Nanobody mutations against a DnaA C-terminal domain-containing protein

Target, a chromosomal replication initiator DnaA C-terminal domain-containing protein: MITAKFRTPRQNLLKRKPLFVDQDIINNLVSKVSKACNIDAKLITKKGRYRPQVLARNMCFYILHVHYKQKAAQIAPYFHRDRTTVLHGINTFVNDVEVVPFYMEQYTEVRSKIKIPKLYSENY

Starting nanobody: QVQLQESGGGLVQAGGSLRLSCAASGNSIDDYYVGWYRQAPGKEREFVAGILDDSTNYADSVKGRFTISRDNAKNTVYLQMNSLKPEDTAVYYCAALELEEFKWYWGQGTQVTVSS

Modelled complex:
């Protein structure tokens, strides 16, 4: 018989509450990424395959997914993309920062400037 | 904290196939980005394939020949390698990225040798 001394998988998922995200939070993040990557903020959200634009957009996807706890389907509409494109962008971003140290520096700069509330101690 | 153990390496003739396994313990693999990397003697380690949820990505040199997949029930990631070439000879490493901390966990590697 199992007592509740250990968290079940469902209890662990409930502990990982998604953060509130709206267009203002998206705009703020895009602005910070625009500055760190030296790319026009408008290009980050628009469609296109220009490499700096793609890197910056994928960085936004990664940050929203990992740090703001948004599922890819929740991120996608803000960037006029679908879920699969967002997931692929995150996958590509991980590989890009592994290979190119300058991209890791850009991510680290953005990460230091965003305020991410802690799950258990944050007022939302 | 995840521990990774690769298996399935060995000697195979050119044109042959091999399936590598990356068994994870200590944590569920479905919360991680998982990649396969390889390193040939005297060369830098290179990306082979990566998976996050149902999204996969491949190095150009292996596209169409290699397939990465994940079985969350078995907490295992696979690399199916078909149409193997001598150039694929390397030690293959499984790696998991803990996304929030951006921390990599690496397996010990498995040798794949493709004879001409």
């Amino acid at each position: 018989m199992i007592t509740a001394k250990f968290r079940t998988p469902r209890q662990n998922l409930l502990k990982r509450k998604p953060l509130f995200v709206d267009q203002d939070i998206i705009n703020n993040l895009v602005s910070k990424v625009s500055k760190a990557c030296n790319i026009d903020a408008k290009l980050i959200t628009k469609k296109g395959r220009y490499r700096p634009q793609v890197l910056a957009r994928n960085m936004c996807f990664y940050i929203l997914h990992v740090h703001y706890k948004q599922k890819a389907a929740q991120i996608a509409p803000y960037f006029h993309r679908d879920r699969t494109t967002v997931l692929h962008g995150i996958n590509t971003f991980v590989n890009d920062v592994e290979v190119v140290p300058f991209y890791m520096e850009q991510y680290t700069e953005v990460r230091s400037k965003i305020k991410i509330p802690k799950l258990y101690s944050e007022n939302y | 904290q995840v521990q990774l153990q690769e298996s399935g390496g060995g000697l195979v003739q050119a044109g042959g196939s091999l399936r590598l396994s990356c068994a994870a313990s200590g944590n569920s693999i479905d919360d991680y980005y998982v990649g396969w990397y390889r390193q040939a003697p005297g060369k830098e380690r290179e990306f082979v394939a990566g998976i996050l949820d149902d999204s996969t990505n491949y190095a150009d040199s292996v596209k169409g020949r290699f397939t990465i997949s994940r079985d969350n029930a078995k907490n295992t990631v696979y690399l199916q390698m078909n149409s193997l070439k001598p150039e694929d000879t390397a030690v293959y490493y499984c790696a998991a990225l803990e996304l929030e901390e951006f921390k990599w966990y690496w397996g010990q590697g498995t040798q794949v040798t493709v004879s001409s």

The site is mostly helical, and each chain is numbered sequentially. The binder's CDR2 lies against target Arg83, Leu87, Ile90 and Asn91, while Tyr33 of CDR1 and framework Phe47 meet target Val94 and Asn95. CDR3 covers target Tyr62, Val66, Val94, Val97, Glu98 and Met104 and reaches Lys69 in a loop.

All structures and outcomes here come from computation, with no assay behind them. Each step is compared with the parent, the best design so far.

Step 1. N57L+L99I has a predicted consequence for complex formation: a large loss. In the parent, Asn57 of CDR2 grazes target His88, Asn91 and Thr92. Leu99 of CDR3 rests on target Tyr62 and Val66, and its backbone hydrogen-bonds to Tyr62. The variant cannot be placed reliably. Branching nearer the backbone may spoil the fit at 99, but either mutation could be responsible.

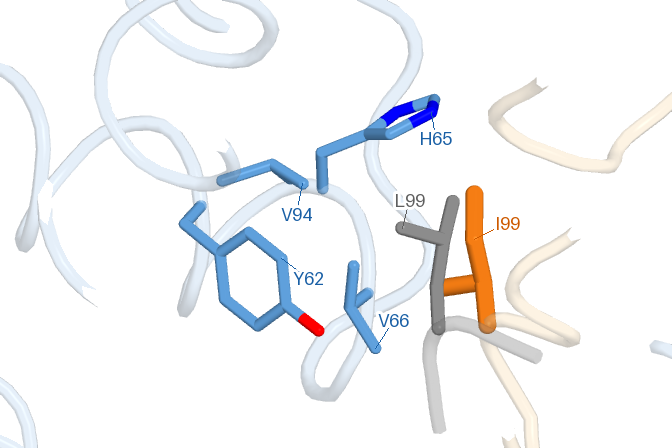
L99I, with the variant laid onto the parent's pose, near target Tyr62, His65, Val66 and Val94 (old side chain gray, new one orange, target residues blue). Here and below, any dashes link polar atoms that lie close in one sampled model; the text counts only contacts that most of the models share.

Step 2. Given D54T+F102V, the model expects greatly diminished binding. Asp54 of CDR2 forms a salt bridge with target Arg83, and Phe102 of CDR3 lies against target Tyr62, Val97 and Met104. The mutations remove a charge and an aromatic ring together, and no dependable pose remains. Valine is probably too short to span that hydrophobic patch, though the two effects cannot be separated.

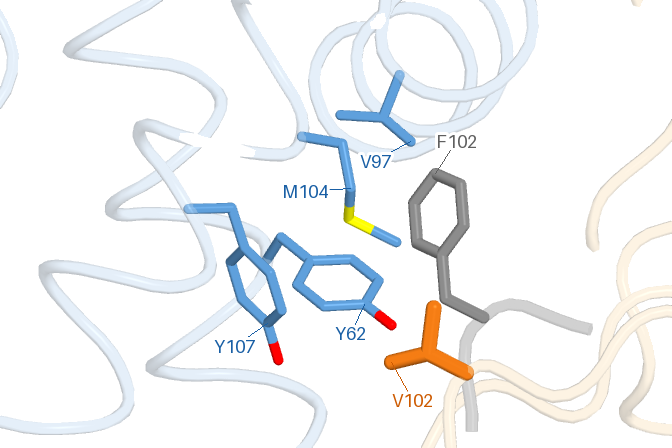
F102V beside target Tyr62, Val97, Met104 and Tyr107.

Step 3. With D54G installed, the nanobody is predicted to be a roughly equivalent binder, and the parent stays. Gly54 gives up the salt bridge to target Arg83 and makes no consistent contact. The bridge therefore seems dispensable, perhaps because water competes well for both charges. This points toward F102V in step 2, although threonine at 54 could carry its own cost.

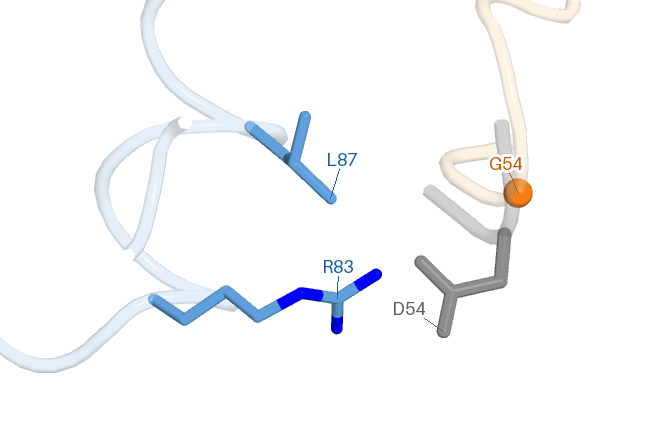
D54G beside target Arg83 and Leu87.

Step 4. L52W+W104F is flagged for a possible large loss of affinity in the model. Leu52 of CDR2 sits against target Leu87 and Ile90. Trp104 of CDR3 covers target Val94 and Glu98 and hydrogen-bonds to the latter. The variant has no trustworthy placement. Tryptophan may crowd position 52, and phenylalanine at 104 lacks the indole NH to donate to Glu98, so either could contribute.

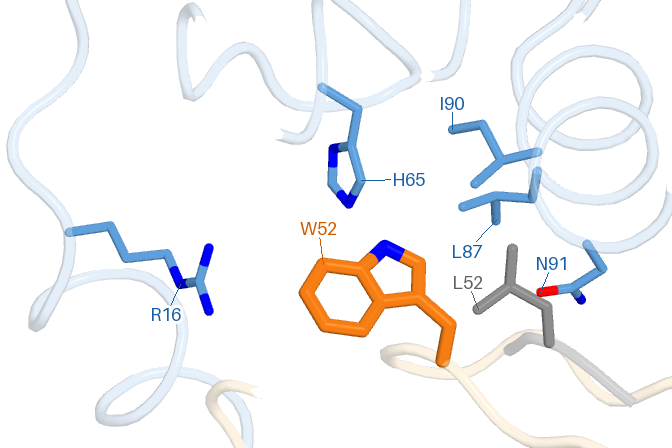
L52W among target Arg16, His65, Leu87, Ile90 and Asn91.

Step 5. F102Y takes predicted binding down relative to the parent. Tyr102 keeps the packing on target Tyr62, Val97 and Met104 and adds a hydrogen bond to target Glu98, while binder Glu100 gains a salt bridge with target Arg16. These contacts do not explain the decline. One possibility is that the hydroxyl costs more to strip of water than its new bond repays.

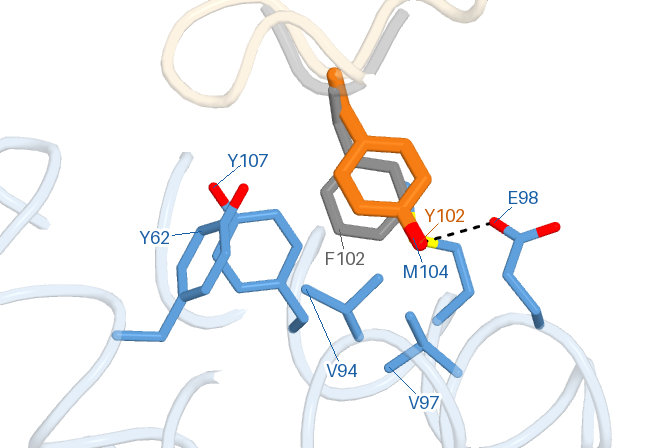
F102Y among target Tyr62, Val94, Val97, Glu98, Met104 and Tyr107.

Step 6. For G50I+N57H, the computed effect on complex formation is a heavy loss. In the parent's CDR2, Gly50 just brushes target Asn91, and Asn57 lightly meets target His88, Asn91 and Thr92. Both replacements are larger, and the model finds no convincing pose. Light contact need not mean spare room, though which mutation matters more is unresolved.

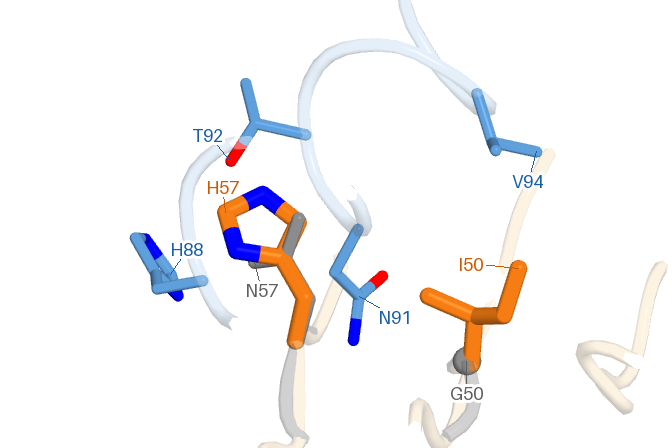
G50I+N57H, with the variant laid onto the parent's pose, near target His88, Asn91, Thr92 and Val94.

Step 7. Given Y33L, expected binding is sharply diminished. Tyr33 of CDR1 packs against target Val94, and with leucine there the complex is no longer modelled with confidence. Leucine is hydrophobic too, so the position may need the reach or flat face of an aromatic ring, or a polar group.

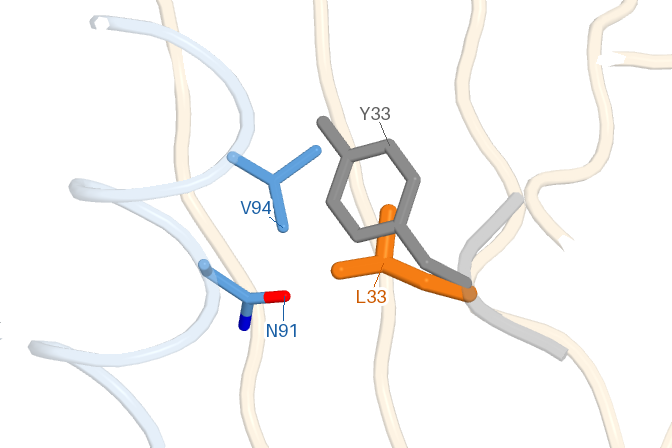
Y33L beside target Asn91 and Val94.

Step 8. With T56E+L99I installed, the model predicts a far inferior binder. Thr56 of CDR2 only skims target His88 and Asn91, whereas Leu99 holds target Tyr62 and Val66. No reliable pose emerges. Sharing this result with step 1 makes L99I the natural suspect, but it is never tested alone, and the new charge at 56 may also count.

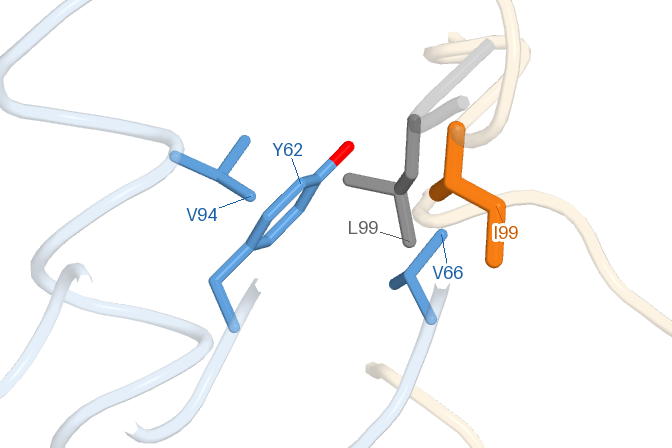
L99I beside target Tyr62, Val66 and Val94.

Step 9. L52G raises a flag for a large predicted drop in affinity. Glycine removes the side chain that covers target Leu87 and Ile90, and the binder has no well-defined position. Lost hydrophobic contact and a more flexible CDR2 are both plausible causes.

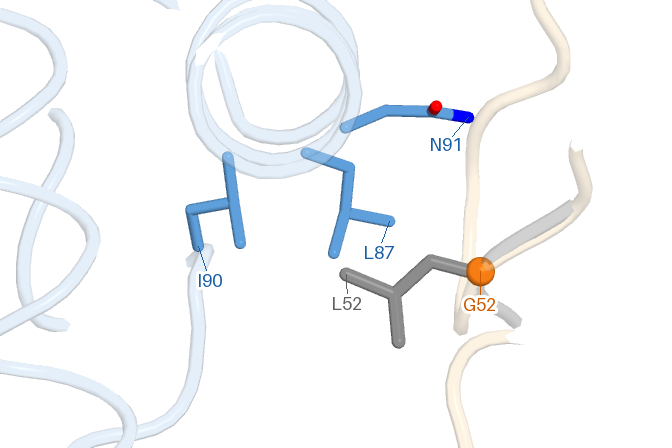
L52G, with the variant laid onto the parent's pose, near target Leu87, Ile90 and Asn91.

Step 10. D53E sends predicted binding far above the parent's. Asp53 of CDR2 hardly reaches target Leu87, whereas Glu53 packs against it and hydrogen-bonds to target His65. The charge is unchanged, so the extra methylene probably does the work, adding nonpolar surface and carrying the carboxylate to the histidine. This variant becomes the parent.

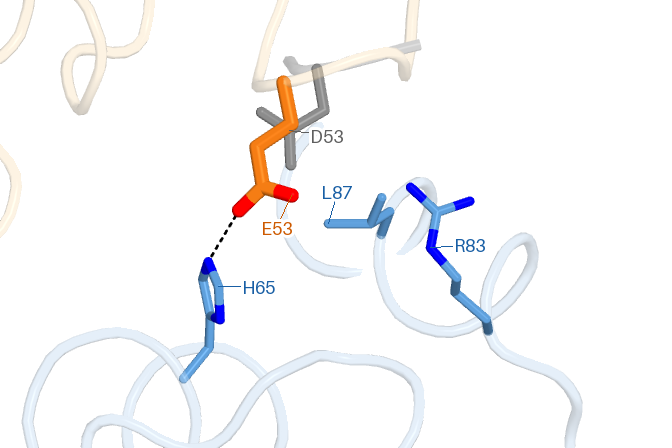
D53E beside target His65, Arg83 and Leu87.

Step 11. For L52I+L97N, the modelled consequence is a gain in complex formation. Binder residue 52 moves its packing from target Ile90 to Asn91, and Asn97 in CDR3 keeps only a light touch on target Val94, which leucine packed against. Elsewhere, binder Tyr37 hydrogen-bonds to target Asn95, the Gly50 backbone bonds to Asn91, and Phe102 reaches Val94. The binder may be settling more snugly, but neither mutation can be credited alone. Both enter the parent.

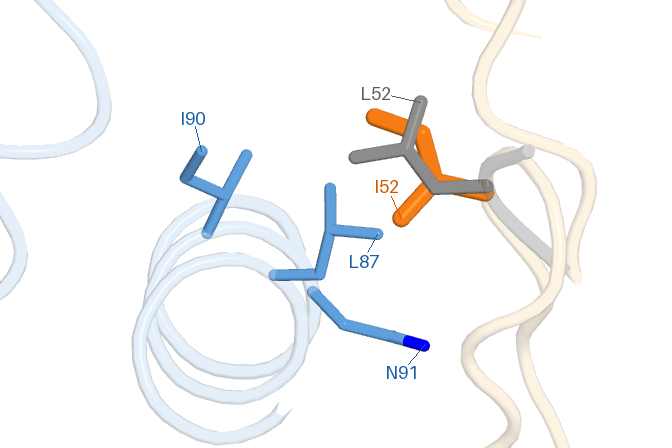
L52I beside target Leu87, Ile90 and Asn91.

Step 12. Given W104H, the model expects much weaker binding. Binder His104 still hydrogen-bonds to and packs against target Glu98, but loses tryptophan's contact with Val94. Binder Tyr33 gains hydrogen bonds to target Asn91 and Asn95, while Tyr37 loses its bond to Asn95. A donor alone seems insufficient at 104, where the larger ring probably matters for covering Val94.

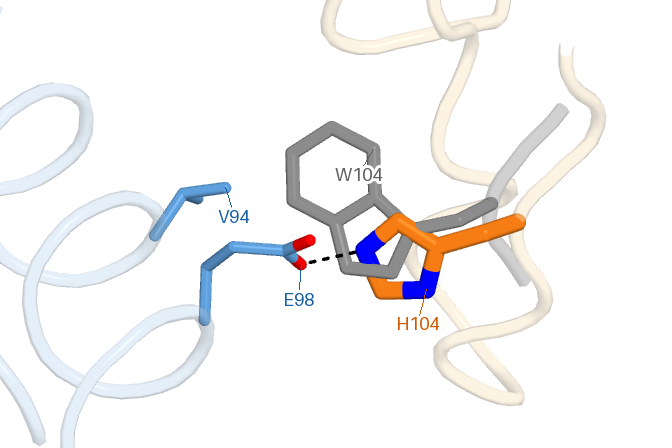
W104H beside target Val94 and Glu98.

Step 13. With L99F installed, the nanobody is predicted to be a much poorer binder. Leu99 fits against target Tyr62 and Val66 with its backbone bonded to Tyr62, but the phenylalanine variant yields no credible complex. Together with the two isoleucine variants, this suggests a spot that selects for leucine's shape as well as its hydrophobicity.

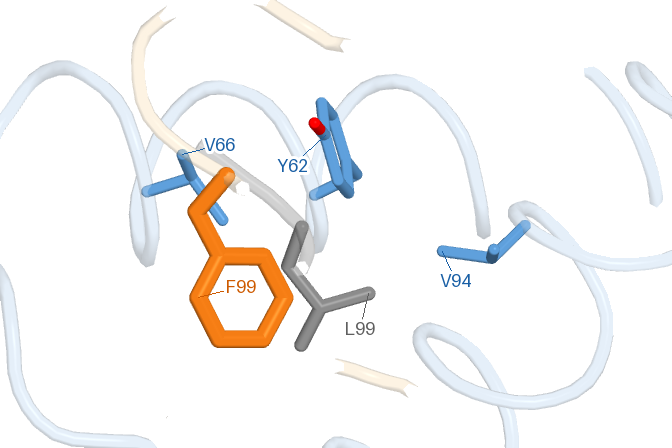
L99F beside target Tyr62, Val66 and Val94.

Step 14. G50L is flagged for a steep loss of computed affinity. Leu50 packs on target Asn91 and Val94, but the binder shifts, and the backbone bonds from positions 50 and 55 to Asn91 disappear. Binder Leu99 also loses its packing on target Tyr62, and Trp104 its packing on Glu98, while Tyr33 now meets target Tyr62 and His65. A bulky side chain at 50 appears to wedge the binder out of place, which would also fit step 6.

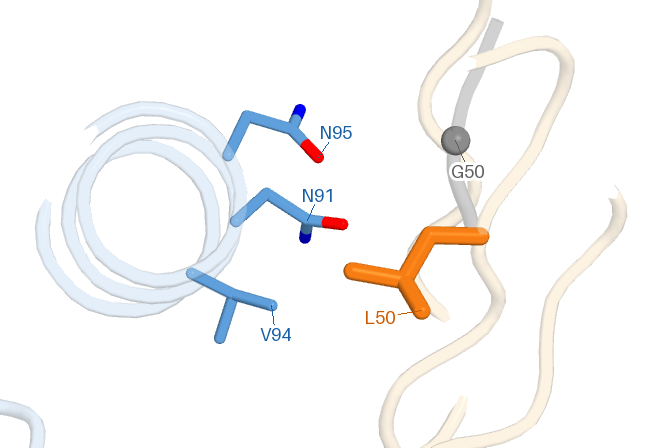
G50L beside target Asn91, Val94 and Asn95.

Step 15. S55D+W104R brings predicted binding far below the parent's. Ser55 of CDR2 hydrogen-bonds to target Asn91 through both backbone and side chain. Asp55 keeps the contact with target Leu87 but trades those bonds for a salt bridge to Arg83. Binder Arg104 leaves target Val94 and Glu98 to pack on and bond with Asn95. The pose is a different one, and the new polar pairs apparently cannot replace the old anchors, though neither mutation is isolated.

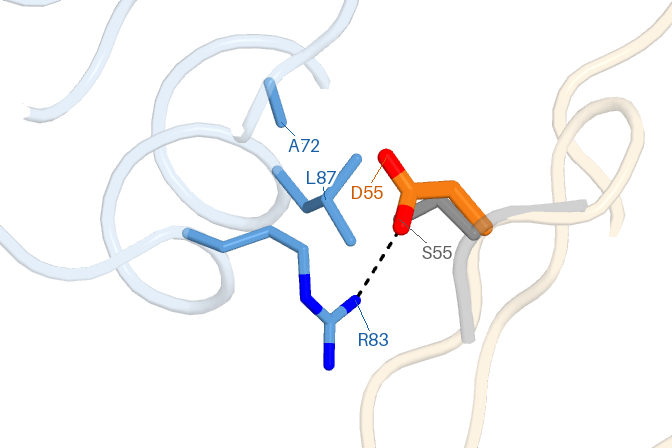
S55D, with the parent laid onto the new pose, near target Ala72, Arg83 and Leu87.

Step 16. For N57Y, the prediction is a large loss in complex formation. Where asparagine made only glancing contact, Tyr57 packs against target Leu87, His88 and Asn91 and hydrogen-bonds to the His88 backbone. The binder shifts, with Tyr33 bonding to target Asn91 and Asn95 and Ile52 touching Ile90. However, Gly50 and Ser55 lose their hydrogen bonds to Asn91. The ring probably buys its contacts by displacing CDR2.

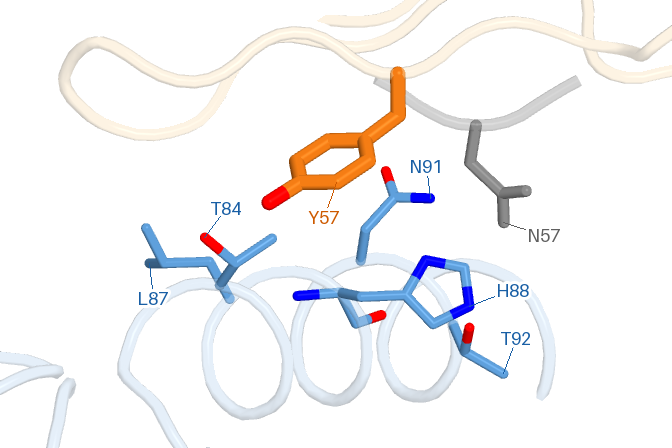
N57Y among target Thr84, Leu87, His88, Asn91 and Thr92.

Step 17. Given Y33W, the model expects improved binding. Trp33 retains the packing on target Val94, extends it to Asn91, and hydrogen-bonds to both the backbone and side chain of Asn91. Binder Tyr37 now also packs on target Asn95, and Asn97 on Val94. The broad indole seems to engage Asn91 without disturbing CDR2, consistent with the need for a ring suggested in step 7. The mutation is kept.

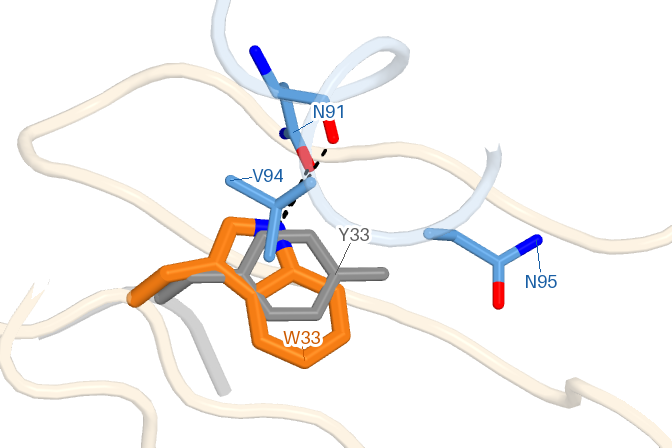
Y33W beside target Asn91, Val94 and Asn95.

The best design overall carries Y33W+L52I+D53E+L97N. Its interface is modelled with confidence, and its predicted binding is far better than that of the start.

Final nanobody: QVQLQESGGGLVQAGGSLRLSCAASGNSIDDYWVGWYRQAPGKEREFVAGIIEDSTNYADSVKGRFTISRDNAKNTVYLQMNSLKPEDTAVYYCAANELEEFKWYWGQGTQVTVSS

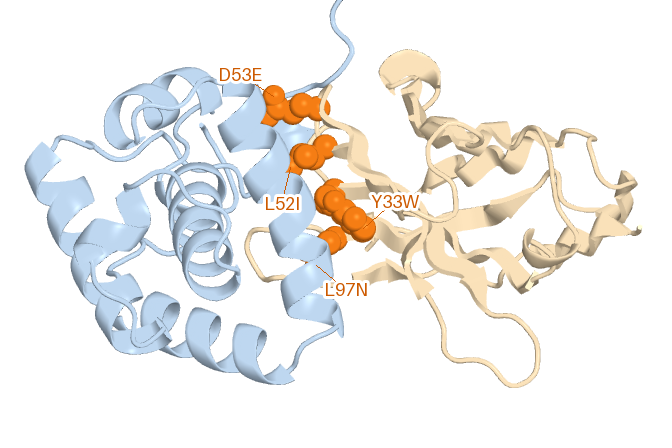
The whole final complex, with the target pale blue, the binder pale orange and the side chains that differ from the start as orange spheres.

The predictions favor a binder that closely surrounds target Asn91 and Val94. That calls for a large aromatic at binder position 33, with tryptophan the best tried, and for Gly50 and Ser55 placed to hydrogen-bond to Asn91. Position 52 suits a medium aliphatic side chain, and 53 a glutamate long enough to reach target His65 while lying on Leu87. Ile52 and Asn97 are supported only as a pair.

In CDR3, the model prefers Leu99 against target Tyr62 and Val66, Phe102 on the hydrophobic patch around target Val97 and Met104, and Trp104 both covering Val94 and bonding to Glu98. Framework Tyr37 and Phe47 meet target Asn95. Salt bridges from binder Arg45 to Glu98 and from Glu100 to Arg16 and Lys69 complete the interface but are untested, and the one from Asp54 to Arg83 appears optional.

The predictions argue against bulk at 50 or 57, glycine at 52, smaller side chains at 33 or 104, a ring at 99 and a hydroxyl on 102. Above all, they disfavor new contacts that cost CDR2 its hydrogen bonds to target Asn91.